# Substitutions in a minibinder against acylphosphatase

The target is acylphosphatase from Bacillus subtilis.

Target sequence: MLQYRIIVDGRVQGVGFRYFVQMEADKRKLAGWVKNRDDGRVEILAEGPENALQSFVEAVKNGSPFSKVTDISVTESRSLEGHHRFSIVYS

Starting binder: SKQTKEDFSEKELKIIKELGETLLKNAGKIPKEVVDMLAKRHGMKPVHIVFGAILYVEVFMESEKDKKKFLKNLKKAFPDPSEFDAILADMTN

The predicted pose of the binder on its target:
């Protein structure tokens, strides 16, 4: 069990991207959250098995049909927050 | 914040326009079959058709009355109204 903190840049707000991220996380039974940042980027915290997290990052890089991911940053940690589901966080 | 035509490629705008115009043609009723046909045509999931339709409202429509009518009809075509509301909130906030 690992935690990934993922920062996504591009055309990723207002295009259904957070809902897409939730669908991909749920498919892989990952827990955590996704939110829009004030700087236009999307921030994701995801917890689960390493293979599921790696597959999830690839899906996020590909994005949804009307999004355009231009950059992605992943930080790995062994420290878990202990989320039980994956949620979209609204400001 | 809000998307404009300048935010998308010509290919993307063509698809967004096709999705919106096809859904509008269905006389204010958007059958699941039309959503499924569009999804198959473009290699998308039905939920992605909803994303495209909401972008059509933002990018191509000007009348607030027409926008509200279109979104109301789109919500009726979606199997889970609370999921539709979540998608709309995600895309407009």
């Amino acid at each position: 069990m690992l935690q990934y903190r993922i920062i996504v840049d591009g055309r990723v707000q207002g295009v259904g991207f957070r809902y897409f991220v939730q669908m991909e996380a749920d498919k892989r039974k990952l827990a955590g959250w996704v939110k829009n940042r004030d700087d236009g980027r999307v921030e994701i915290l995801a917890e689960g098995p390493e293979n599921a997290l790696q597959s999830f990052v690839e899906a996020v890089k590909n994005g949804s049909p009307f999004s355009k991911v231009t950059d992605i940053s992943v930080t790995e940690s062994r420290s878990l927050e202990g989320h039980h589901r994956f949620s979209i966080v609204y400001s | 914040s809000k998307q404009t035509k300048e935010d998308f490629s010509e290919k993307e705008l063509k698809i967004i326009k096709e999705l919106g115009e096809t859904l509008l043609k269905n006389a204010g009723k958007i059958p699941k079959e039309v959503v499924d046909m569009l999804a198959k045509r473009h290699g998308m999931k039905p939920v992605h058709i909803v994303f495209g339709a909401i972008l059509y409202v933002e990018v191509f429509m000007e009348s607030e009355k027409d926008k509200k009518k279109f979104l109301k009809n789109l919500k009726k075509a979606f199997p889970d109204p609370s999921e539709f509301d979540a998608i709309l909130a995600d895309m407009t906030n």

None of these binders has been made or assayed; all structures and effects on binding are computed predictions.

## 1. Positions 3 and 44

The first mutant changes Q to S at position 3 and M to F at position 44, and predicted binding is about the same. Both positions lie in loops. Serine gives up the glutamine's hydrogen bond to the backbone of target Q13 and only grazes V15, while phenylalanine meets target P65 and F66 as methionine does. The starting binder remains the working design.

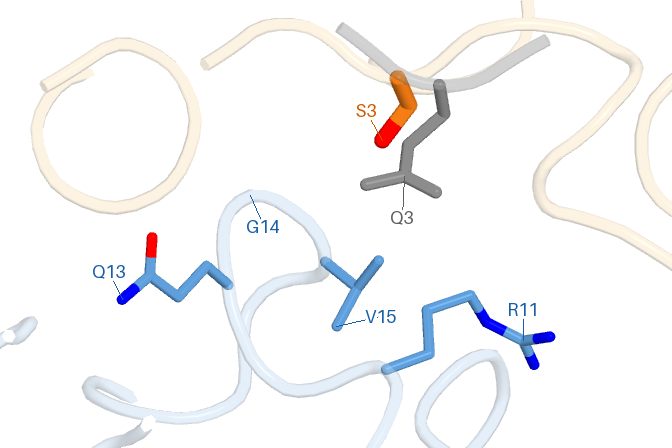
Q to S at position 3 beside target R11, Q13, G14 and V15, with the old side chain gray, the new one orange and target residues blue. The close-ups each come from a single predicted structure, whose polar contacts are dashed; the discussion ignores those that don't recur across predictions.

## 2. Position 91

With M to Y at position 91, in helix 5, the modelled interface holds level. Tyrosine covers the same target stretch, G14 to G16, and adds a hydrogen bond to the V15 backbone. That brings no net gain, perhaps because polar groups must shed water to pair up. The substitution is not kept.

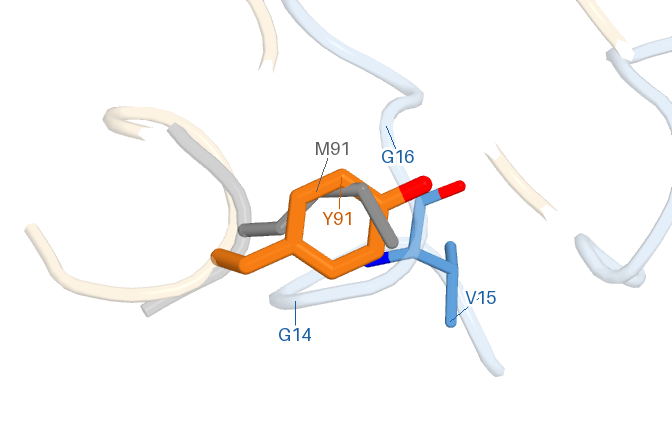
M to Y at position 91, with target G14, V15 and G16.

## 3. Positions 12 and 51

Combining E to M at position 12 with F to W at position 51 makes the modelled interface deteriorate sharply. In helix 1, methionine trades a salt bridge with target R11 for contact with F66. In helix 3, tryptophan reaches beyond target G16 and Y19 to F20, S64, P65 and F66, while binder I15 and M44 lose touch with F66. Crowding, the missing charge or both may be responsible. Neither substitution is retained.

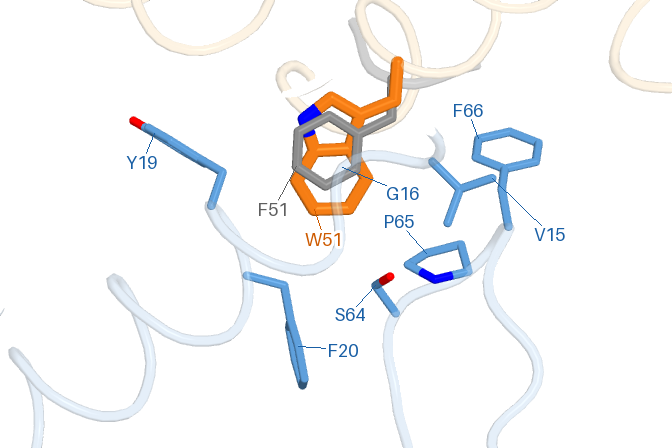
F to W at position 51, with target residues including G16, Y19, F20, P65 and F66.

## 4. Position 86

A to I at position 86 leaves predicted binding essentially unchanged. This helix 5 alanine only brushes target Y90. Isoleucine forms a hydrogen bond to that residue, but through its backbone, so the larger side chain appears to add little. The working design keeps alanine.

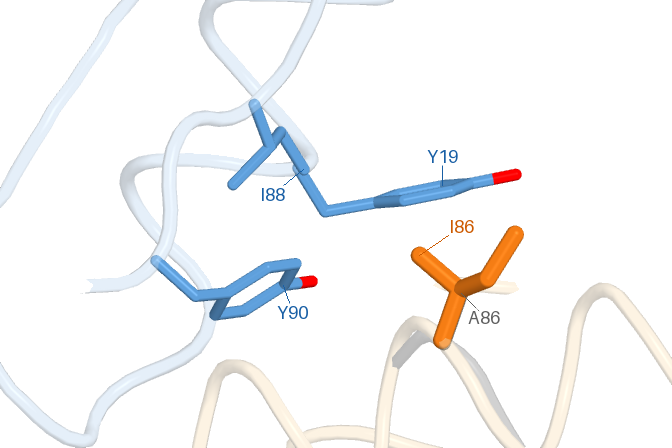
A to I at position 86, with target Y19, I88 and Y90.

## 5. Positions 48 and 87

The mutant with H to V at position 48 and I to F at position 87 is predicted to bind more weakly. Valine, in helix 3, adds target F66 to the histidine's contact with P65, but binder M44 loses both. In helix 5, phenylalanine rests on target Y19 as isoleucine does. Disturbed packing among neighbours may explain the decline, though neither substitution can be singled out. Both are dropped.

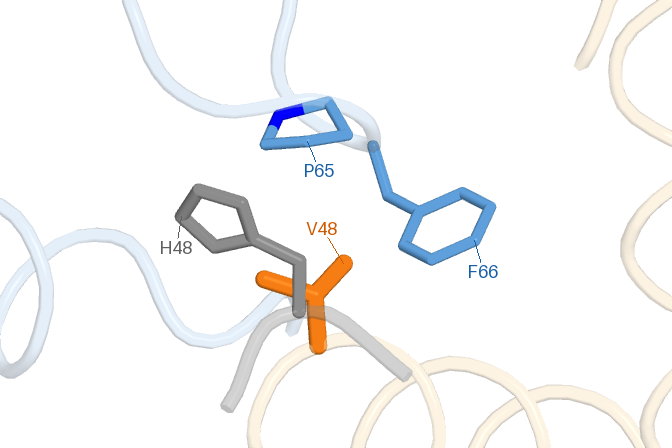
H to V at position 48, with target P65 and F66.

## 6. Position 8

After F to E at position 8, the binder is predicted to bind far more weakly. The loop phenylalanine lies against target R11 and V15, whereas glutamate forms a salt bridge with target K68. Binder Q3 and D7 also lose their hydrogen bonds to target Q13 and R11, suggesting that the ring holds this whole segment in place. F8 stays.

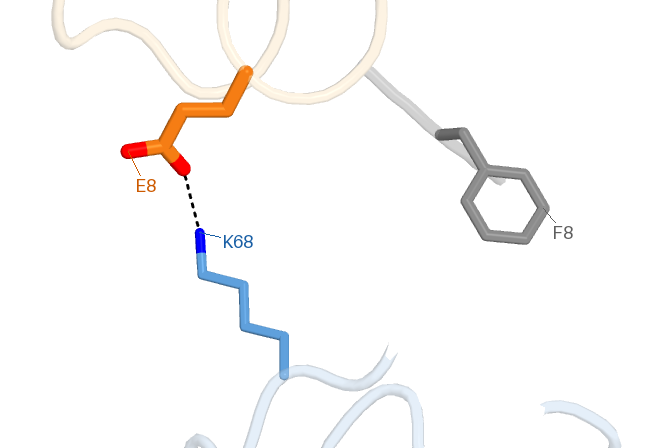
F to E at position 8, with target K68 and the old binder superimposed on the new pose.

## 7. Positions 47 and 90

V to M at position 47 comes with D to T at position 90, and the modelled interface improves slightly. Methionine, in helix 3, touches target Y19 but here lacks the valine's contact with M23. Threonine gives up the aspartate's salt bridge to target R18, keeps the backbone hydrogen bond, and settles against target Y19, I88 and Y90. These largely nonpolar surroundings may suit its methyl group better than a charge, although its effect is not isolated. Both substitutions enter the working design.

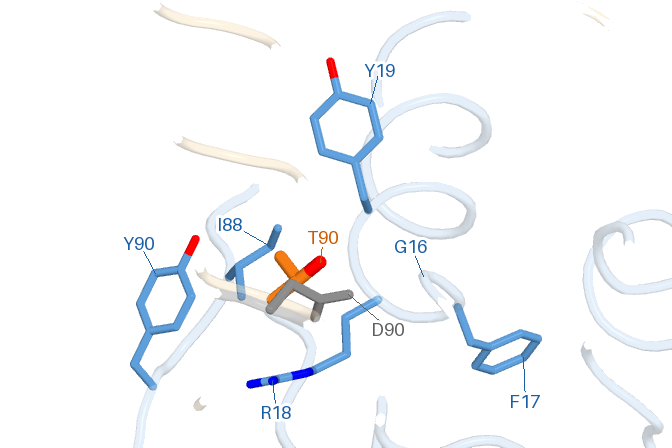
D to T at position 90, with target residues including R18, Y19, I88 and Y90.

## 8. Positions 51 and 90

This mutant carries F to N at position 51 and T to W at position 90. Its modelled interface deteriorates severely. Asparagine exchanges the ring's packing against target G16 and Y19 for a hydrogen bond to the V15 backbone. Tryptophan still meets target I88 and Y90 but not Y19, which binder E83 also releases. Uncovering Y19 is a plausible cause, and the pair is discarded.

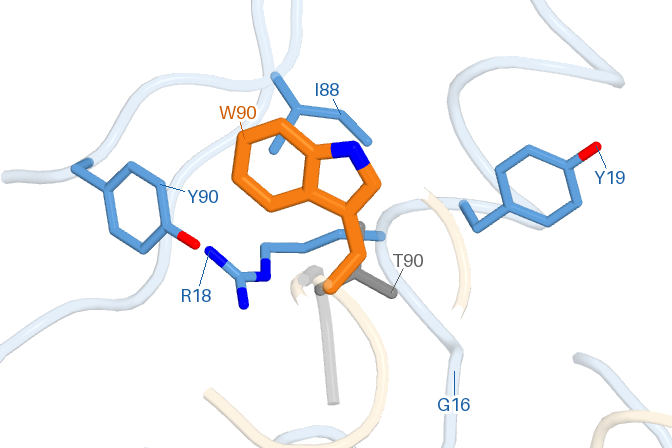
T to W at position 90, with target G16, R18, Y19, I88 and Y90.

## 9. Positions 7 and 91

D to Q at position 7 and M to N at position 91 together give much weaker predicted binding. Loop residue 7 keeps its backbone hydrogen bond to target R11. Asparagine bonds to the backbone of target G16, but its packing shrinks to V15, whereas methionine also covers the flanking glycines. A short polar side chain probably shields this surface poorly, though position 7 may contribute. The working design is unchanged.

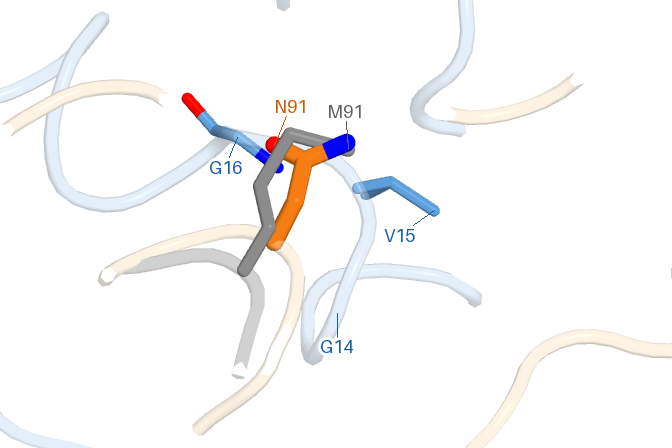
M to N at position 91, with target G14, V15 and G16.

## 10. Positions 89 and 91

With A to V at position 89 and M to I at position 91, both in helix 5, the modelled interface deteriorates. Valine preserves the alanine's contact with target Y90. Isoleucine reaches target V15 but neither glycine, and binder T90 loses its backbone hydrogen bond to target R18. Both new side chains branch close to the backbone, which may fit this helix poorly despite their hydrophobicity. Neither is carried forward.

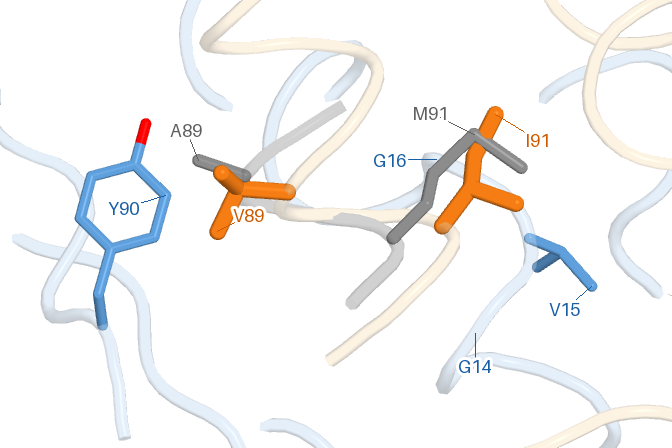
M to I at position 91 and A to V at position 89, with target G14, V15, G16 and Y90.

## 11. Positions 48 and 53

H to N at position 48 and A to L at position 53 make little difference to predicted binding. Asparagine touches target P65 just as histidine does, and position 53, further along helix 3, has no lasting target contact with either side chain. Both substitutions are set aside.

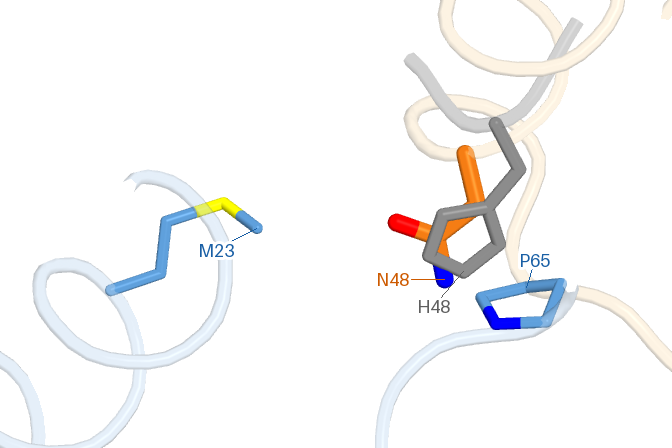
H to N at position 48, with target M23 and P65.

## 12. Position 91

A mutant with only M to F at position 91 is predicted to bind more tightly. Like methionine, phenylalanine spans target G14, V15 and G16, and binder A86 gains a backbone hydrogen bond to target Y90. Glycines leave the backbone exposed, and a flat, rigid ring may lie on it better than a flexible chain. Tyrosine's lack of benefit could reflect the cost of burying its hydroxyl, or the earlier binder's different residues at 47 and 90. F91 joins the working design.

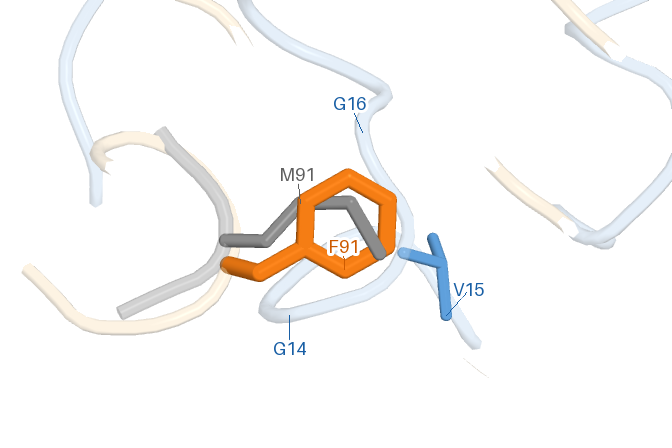
M to F at position 91, with target G14, V15 and G16.

## 13. Positions 1 and 48

When S to N at position 1 accompanies H to F at position 48, the modelled interface improves a little. The terminal serine only skims target G14, and asparagine makes no persistent contact. Phenylalanine extends the histidine's footprint from target P65 to F20 and S64. That broader packing is the likelier source of the gain, although the substitutions are not tested separately. Both are kept.

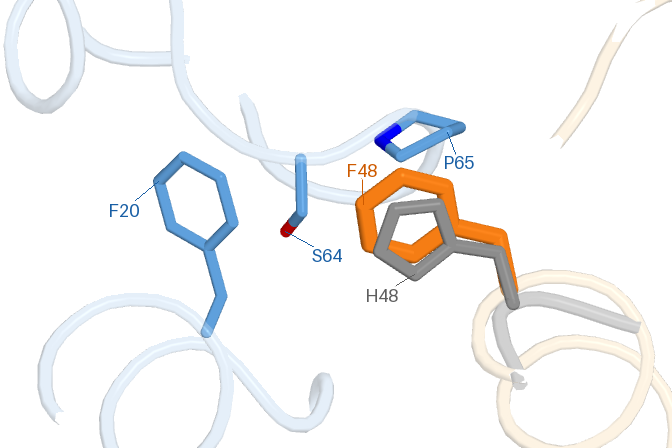
H to F at position 48, with target F20, S64 and P65.

## 14. Positions 52 and 90

Given G to F at position 52 and T to S at position 90, the binder is predicted to bind much more weakly. Where the helix 3 glycine hardly reaches the target, phenylalanine presses on P65 and F66, and binder I15 and I16 lose contact with F66. Serine keeps the backbone hydrogen bond to target R18 but none of the threonine's packing against R18, Y19, I88 and Y90. Added bulk at one site and a missing methyl group at the other could each matter. Neither substitution is adopted.

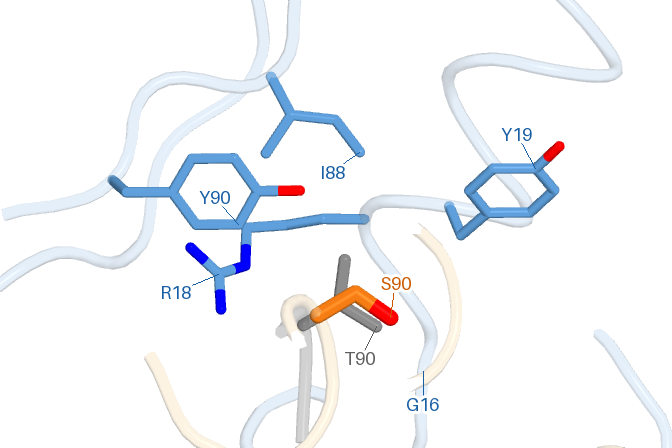
T to S at position 90, with target G16, R18, Y19, I88 and Y90.

## The resulting design

The best design is mutant 13, which carries N1, M47, F48, T90 and F91. It is predicted to bind far more tightly than the starting binder, and its interface is modelled with confidence.

Final binder: NKQTKEDFSEKELKIIKELGETLLKNAGKIPKEVVDMLAKRHGMKPMFIVFGAILYVEVFMESEKDKKKFLKNLKKAFPDPSEFDAILATFTN

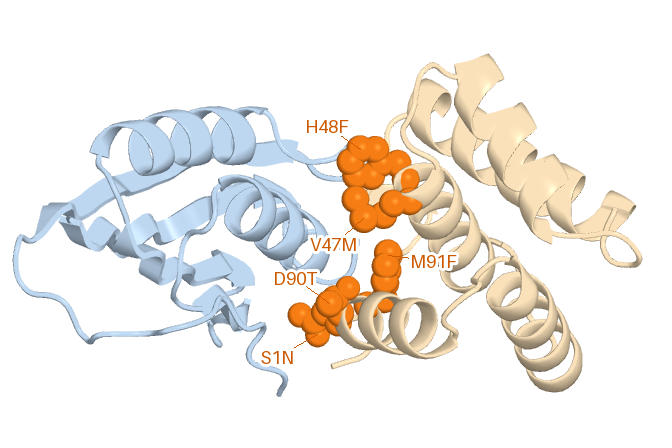
The final complex, with the target pale blue, the binder pale orange and side chains that differ from the start as orange spheres.

## What this target wants from a binder

The predictions favor nonpolar, often aromatic side chains against the target's G14 to G16 loop, Y19, P65 and F66. The clearest evidence, from single substitutions, supports phenylalanine at binder position 91, over the glycines, and at position 8, beside target R11.

Paired substitutions give more tentative support to binder F51 on target G16 and Y19, binder F48 on target F20 and P65, and a compact threonine at position 90 among target Y19, I88 and Y90. They also favor preserving the salt bridge from binder E12 to target R11 and the aliphatic contacts of binder I15 and I16 with target F66.

The models argue against a negative charge at position 8, short polar or β-branched residues at 91, serine or tryptophan at 90, a small polar residue at 51, and extra bulk at 51 or 52. Throughout, they give little reason to trade existing nonpolar packing for a new hydrogen bond or salt bridge.